The target is a PspA-associated domain-containing protein from Actinomycetes.

Target sequence: MIVRILGEGQWRIDDAVRAELNSLDDEVEAAVRADDSERLGVALSRLHDRVRAIGAELPLDELADSDLILPETDASLAEVRALLSESGEGLIPD

Starting nanobody, numbered sequentially along the chain: QVQLQESGGGLVQAGGSLRLSCAVSGSTSRIVETDWYRQAPGKQRELVASLYSLGRTKYADSVKGRFTITRDNAKNTVYLQMNSLKPEDTAVYYCHAVELIPGRPRGARHYWGQGTQVTVSS

Predicted complex (target, then binder):
């Protein structure tokens, strides 16, 4: 699957690790539900660090359509909440 | 469905300024990010500036304090104000947009303009 971190880039990620990414995404959603911006920052950093670590980064001039978009690292609670509203029930599809 | 058209490139002296425009046409309601990229000959394309849907901005370190990305919603146009230009800013500048796909709430489409040349002479 192709995952974009908004404002940063795109990574090709093996579908076999989807469950791990969903677990990290659940923590992002939990932080938003708790209205906890410090917890959100930690959860986003962990999710992004894992994407960067396991993904193969795509060249910026070869950007493909994304299967999944993730919020930018410094996104506020309001920005993540807006993205979740538009994206459905989470940041990572089932 | 979204079309991007850049303008405002040209030749400028070092230390000068240019303002690039990206006219956005088509349905824009699901655009979550608009960016400027640049690519110099023989180099990889690099992200220059980003504008998110709620108005927050981000810049590459190489252009911070010199470039400003803004949006005019009435004109559906995104601008890149480039000040204190250096010869190393010489590149083709590309407008880019990220649109959420209707009916696919987790997917996104990417759109590119055709690019506009900026040349900074010493």
């Amino acid at each position: 699957m192709i995952v974009r971190i908004l404002g940063e880039g795109q990574w090709r990620i093996d579908d076999a690790v989807r469950a791990e990414l969903n677990s990290l995404d659940d923590e992002v959603e939990a932080a938003v539900r708790a209205d906890d911006s410090e917890r959100l920052g930690v959860a986003l950093s962990r999710l992004h660090d894992r994407v960067r670590a396991i993904g193969a980064e795509l060249p910026l001039d070869e950007l493909a359509d994304s299967d999944l978009i993730l919020p930018e690292t410094d996104a506020s609670l309001a920005e993540v909440r807006a993205l979740l509203s538009e994206s459905g029930e989470g940041l990572i599809p089932d | 469905q979204v079309q991007l058209q850049e303008s405002g490139g040209g030749l400028v002296q070092a230390g000068g300024s240019l303002r690039l425009s990206c006219a956005v046409s088509g349905s824009t309601s699901r655009i979550v990010e608009t960016d400027w990229y640049r690519q110099a000959p023989g180099k990889q394309r690099e992200l220059v500036a980003s504008l998110y849907s709620l108005g927050r901005t981000k810049y590459a370190d190489s252009v911070k304090g010199r470039f400003t990305i803004t949006r005019d919603n009435a004109k559906n146009t995104v601008y890149l104000q480039m000040n204190s230009l250096k010869p190393e800013d010489t590149a083709v500048y590309y407008c880019h947009a990220v649109e959420l796909i209707p009916g696919r709430p987790r997917g996104a489409r990417h759109y590119w303009g055709q690019g506009t040349q900026v040349t900074v002479s010493s």

All structures and outcomes here are computed predictions, and real binding may differ.

Would V98Y, at a CDR3 valine resting against target Arg4, hurt how this binder sticks to the target? No, it is predicted to have no real effect. Tyr98 adds hydrogen bonds to target Arg4 and Gln10, but lost contacts elsewhere may offset them. The starting design remains the parent sequence, the best so far and the basis for the next trial.

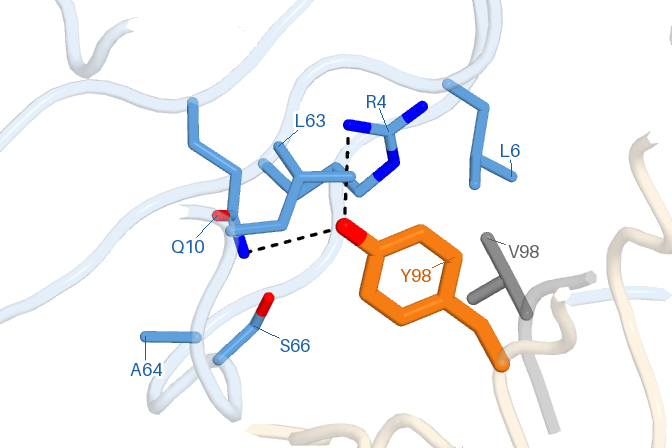
V98Y near target Arg4 and Gln10, with the old side chain gray, the new one orange and target residues blue. The close-ups each come from a single predicted structure, whose polar contacts are dashed; the text follows the consensus of the predictions, so the two can differ.

Judge the Y52F+K58R variant, which replaces a CDR2 tyrosine touching target Leu6, Gly7 and Glu72 and a lysine salt-bridged to Glu72: does binding drop? No, predicted binding climbs, and both substitutions are kept. Phe52 holds the same contacts, Arg58 only grazes the target, and binder Arg104 gains a salt bridge to target Asp67. That bridge may help, but neither substitution can be credited alone.

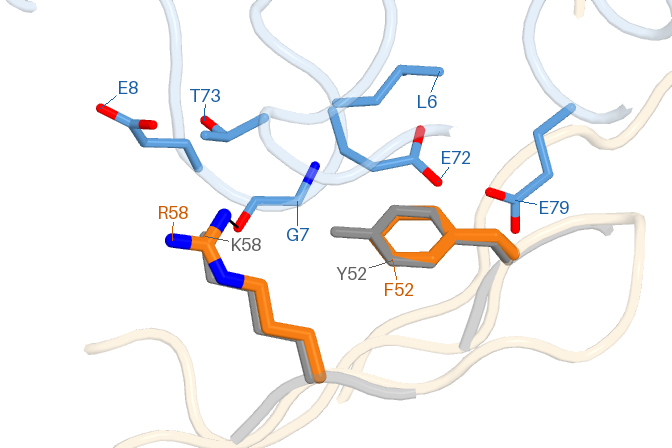
Y52F+K58R near target Leu6, Gly7, Glu72 and Thr73.

What happens to affinity with L54Q+R58K, where the leucine lies against target Ala78, Glu79 and Ala82 and the arginine brushes target Gly7 and Thr73? Predicted affinity holds steady, and the parent sequence stays. Gln54 still reaches Glu79 and Ala82 on the target helix, while Lys58 makes little contact. This hints that Phe52 mattered more than Arg58 in the previous trial.

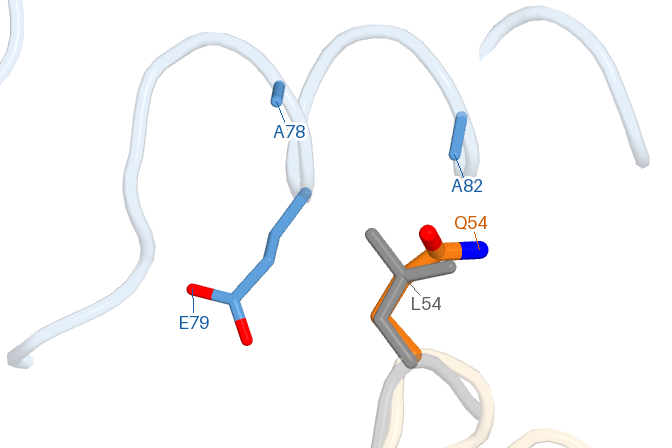
L54Q near target Ala78, Glu79 and Ala82.

Is binding impaired by S53I, at a CDR2 serine with no lasting target contact? Not at all; it is predicted to be enhanced, and Ile53 is carried forward. It settles against target Ala82 and Glu86, so the larger nonpolar side chain probably covers surface that serine leaves open.

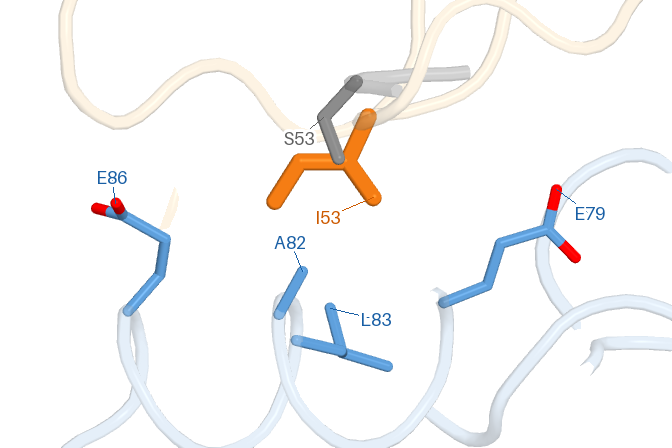
S53I near target Ala82 and Glu86.

H110T removes a CDR3 histidine that touches target Arg4, Gln10 and Leu63 and hydrogen-bonds to Gln10, Ser66 and the Ala64 backbone. In which direction does it push binding? Upward, in the prediction, so Thr110 joins the parent sequence. It only skims the target. Binder Ile101 now meets target Asp65, but binder Glu33 loses its salt bridge to target Arg4. The contacts do not explain the gain.

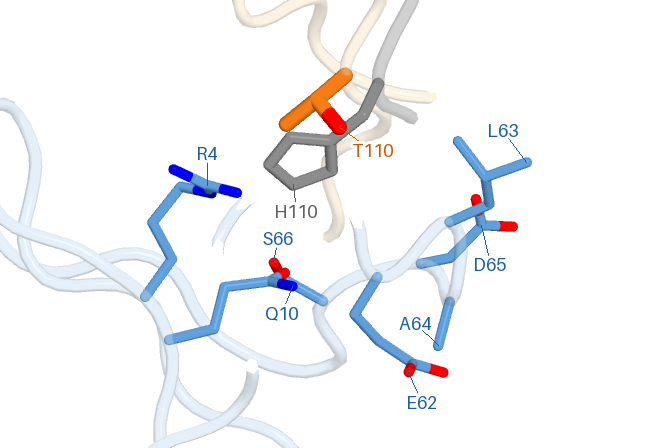
H110T near target Arg4, Gln10, Leu63 and Ser66.

I53A+R106E replaces the isoleucine on target Ala82 and Glu86, plus a CDR3 arginine that salt-bridges target Asp25, lies against Leu68 and Leu84 and bonds to the Ile69 backbone. Does this make the association less stable? Yes, the modelled association becomes less stable, and the pair is dropped. The binder shifts, Ala53 loses contact, and Glu106 sits near target Glu86. Lost packing and repulsion between like charges may both contribute.

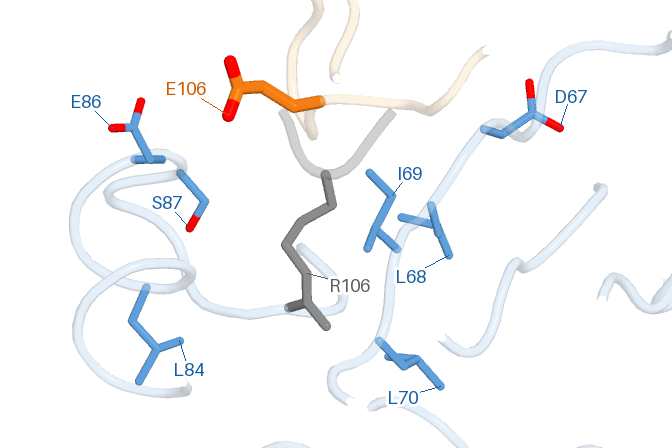
R106E near target Leu68, Ile69, Leu84 and Glu86.

Would L54I+A108T hurt binding, given that the leucine covers target Ala78, Glu79 and Ala82 and the alanine shares a backbone hydrogen bond with target Ser66? Yes, it is predicted to hurt, so neither is kept. Thr108 adds hydrogen bonds to target Ser66 and touches Ile69, but the binder shifts and Ile54 misses target Ala82. Either substitution could be responsible.

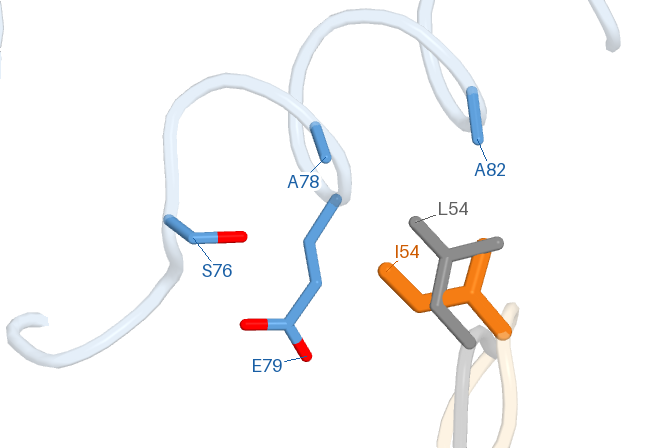
L54I near target Ala78, Glu79 and Ala82.

Judge L54V alone, at that same leucine on the target helix: does binding drop? Yes, predicted binding drops, and Leu54 stays. Val54 touches only target Glu79. Leucine and glutamine both reach target Ala82, whereas valine and isoleucine, which branch close to the backbone, do not, suggesting that reach matters here.

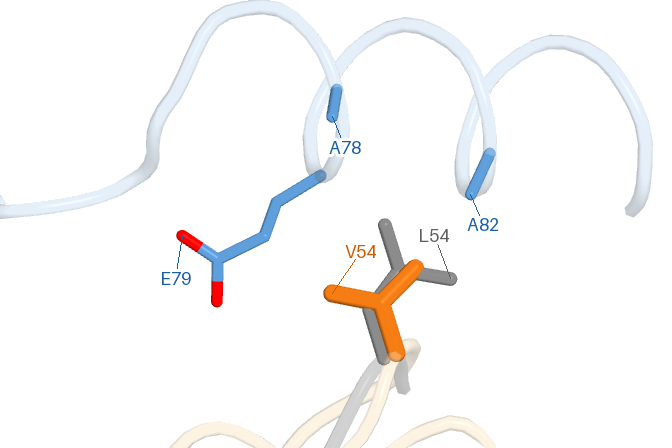
L54V near target Ala78, Glu79 and Ala82.

What happens to affinity when R30I+T34I is introduced at CDR1 positions with no steady target contact in the parent sequence? Predicted affinity rises, and both are kept. Ile30 lies against target Glu86 and Ser87, and Ile34 against target Leu91 and Ile92. Binder Val24 also meets target Ile92, and binder Ile31 pairs its backbone with target Leu91. Together the substitutions seem to offer a nonpolar surface for this target loop.

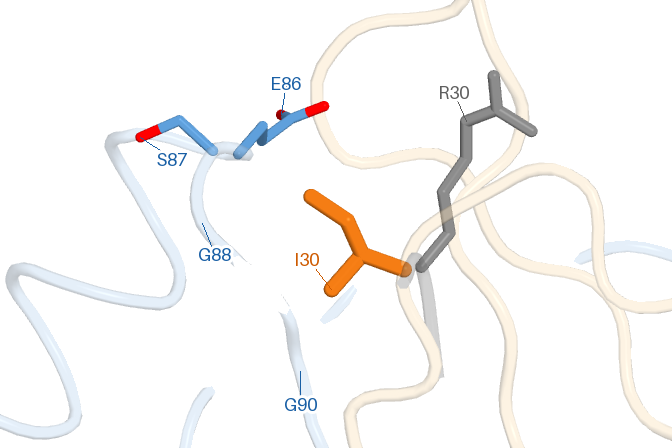
R30I near target Glu86 and Ser87.

Is binding impaired by I53L+A108K, where the isoleucine touches target Ala82 and the alanine pairs with the backbone of target Ser66? Yes, it is predicted to be severely impaired, and the pair is discarded. The binder can no longer be placed reliably on the target, so there are no contacts to explain the loss.

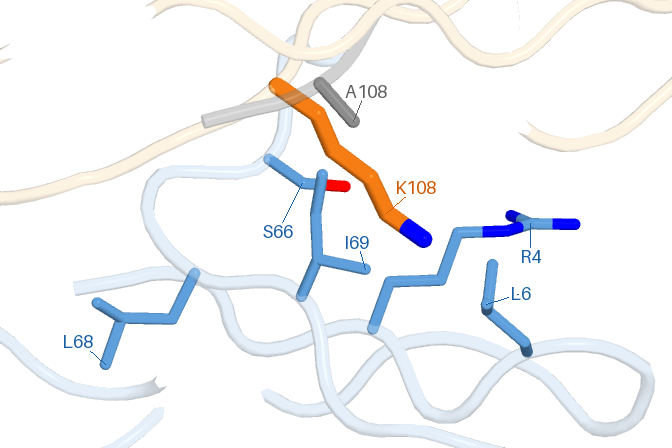
A108K near target Ser66, Leu68 and Ile69.

In which direction does L51I, at a CDR2 leucine touching target Leu91, push binding? Nowhere; predicted binding stays put, as does the parent sequence. Ile51 makes the same contact, so either nonpolar shape appears to serve.

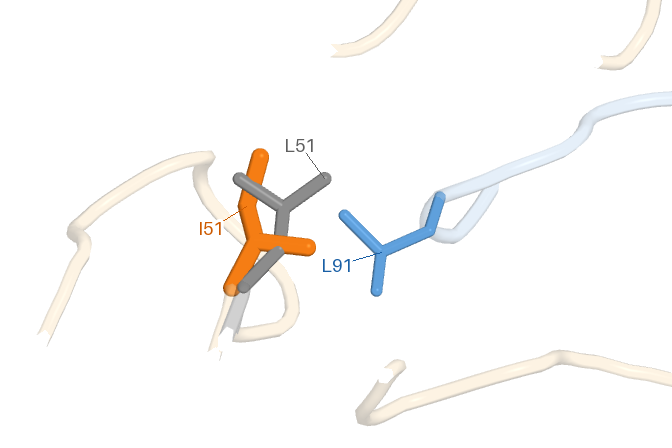
L51I near target Leu91.

I53V+R106Y changes the isoleucine on target Ala82 and the arginine that now salt-bridges both Asp25 and Glu29 of the target. Does it make the association less stable? Yes, the modelled association becomes far less stable, and neither is kept. Val53 contacts target Glu79 and Leu83 instead. Tyr106 still lies against target Leu68 and Leu84 but forms neither salt bridge. The lost charge is a plausible cause, though the valine may share the blame.

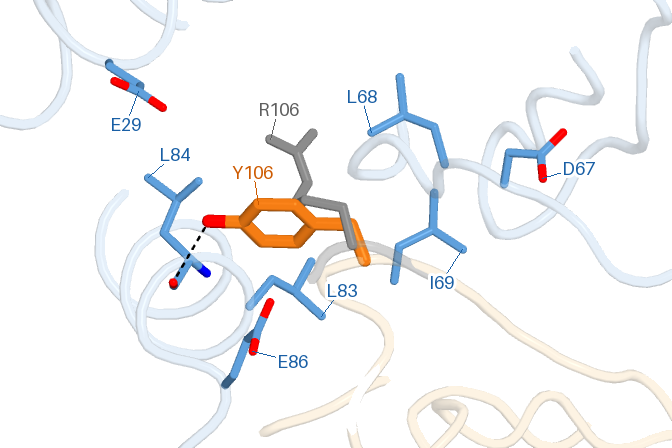
R106Y near target Glu29, Leu68, Ile69 and Leu84.

Would I31Y hurt how the binder sticks, given that this isoleucine nestles against target Leu91 and Ile92 and bonds to the Leu91 backbone? Yes, it is expected to hurt, so Ile31 stays. Tyr31 finds no lasting contact, and binder Val24 and Ile34 lose contacts with the same loop. The ring is probably too bulky for this cluster.

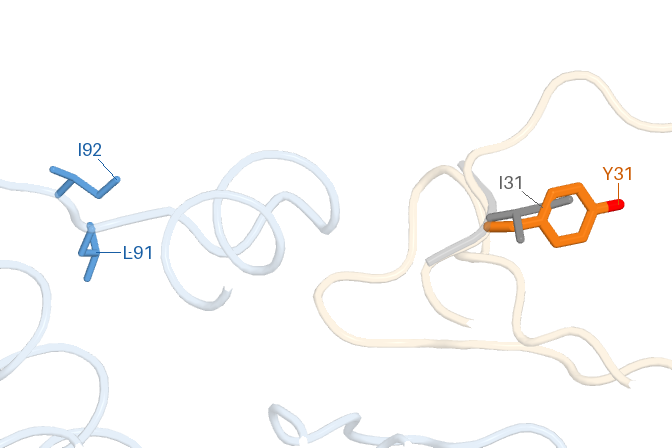
I31Y near target Leu91 and Ile92.

Judge R106K+A108N, which replaces the arginine bridging target Asp25 and Glu29 and the alanine paired with target Ser66: does binding drop? Yes, predicted binding drops steeply, and the parent sequence stands. Asn108 adds hydrogen bonds to target Ser66, but Lys106 loses both salt bridges and the contact with target Leu68. Positive charge alone may not replace arginine's broad, hydrogen-bonding tip, although a larger residue at 108 could also be costly.

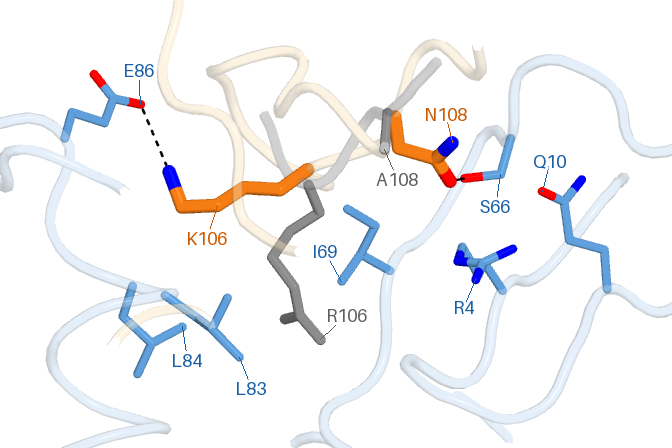
R106K+A108N near target Ser66, Ile69 and Leu84.

What happens to affinity when H96S replaces a histidine that only brushes target Arg4? Predicted affinity holds steady, and the substitution is not adopted. Ser96 has no stable contact, so this position probably contributes little in the parent sequence.

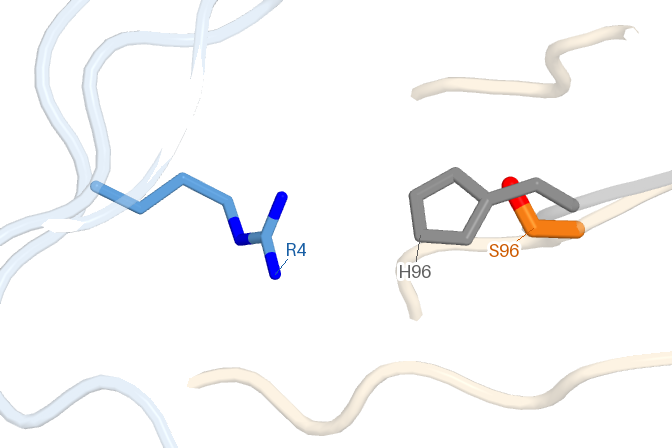
H96S near target Arg4.

Is binding impaired by I53P+I101Y, at isoleucines touching target Ala82 and Asp65 respectively? Yes, the prediction shows it impaired, and both are set aside. Tyr101 keeps its contact, but Pro53 meets target Gly90 and Leu91 instead, while binder Ile31 and Ile34 lose target Ile92. Proline may disturb the packing around that loop, though its effect is not isolated.

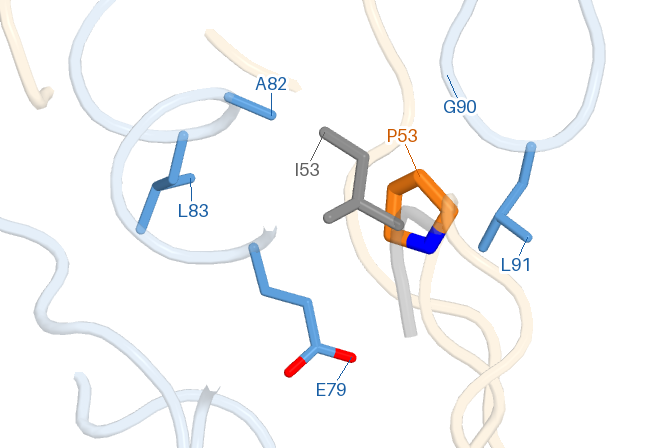
I53P near target Ala82, Gly90 and Leu91.

The best design carries R30I+T34I+Y52F+S53I+K58R+H110T and is predicted to bind far better than the starting nanobody.

Its sequence is: QVQLQESGGGLVQAGGSLRLSCAVSGSTSIIVEIDWYRQAPGKQRELVASLFILGRTRYADSVKGRFTITRDNAKNTVYLQMNSLKPEDTAVYYCHAVELIPGRPRGARTYWGQGTQVTVSS

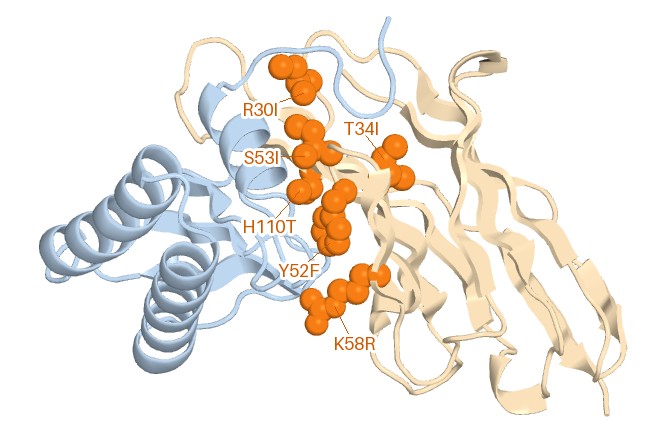
The final complex, with the target pale blue, the binder pale orange and side chains that differ from the start as orange spheres.

The predictions favor a binder that meets the target's Glu86 to Ile92 loop with aliphatic side chains: isoleucine at 30, 31 and 34, and leucine or isoleucine at 51. Against the target helix bearing Ala78, Glu79 and Ala82, they favor binder Ile53 and a residue with leucine's reach at 54. Nearby, binder Phe52 rests on target Gly7 and Glu72.

Arginines serve the target's acidic patches. Binder Arg56 pairs with target Glu72 and Glu79, binder Arg104 with target Asp65 and Asp67, and binder Arg106 with target Asp25 and Glu29. Backbone hydrogen bonds also tie binder Arg106 and Ala108 to target Ile69 and Ser66, while threonine does better than histidine at 110.

The predictions disfavor tyrosine at binder position 31 and valine at 54. They also argue against replacing Arg106 or Ile53 or enlarging Ala108, though those losses all come from paired substitutions. Extra hydrogen bonds alone are no guarantee of better predicted binding.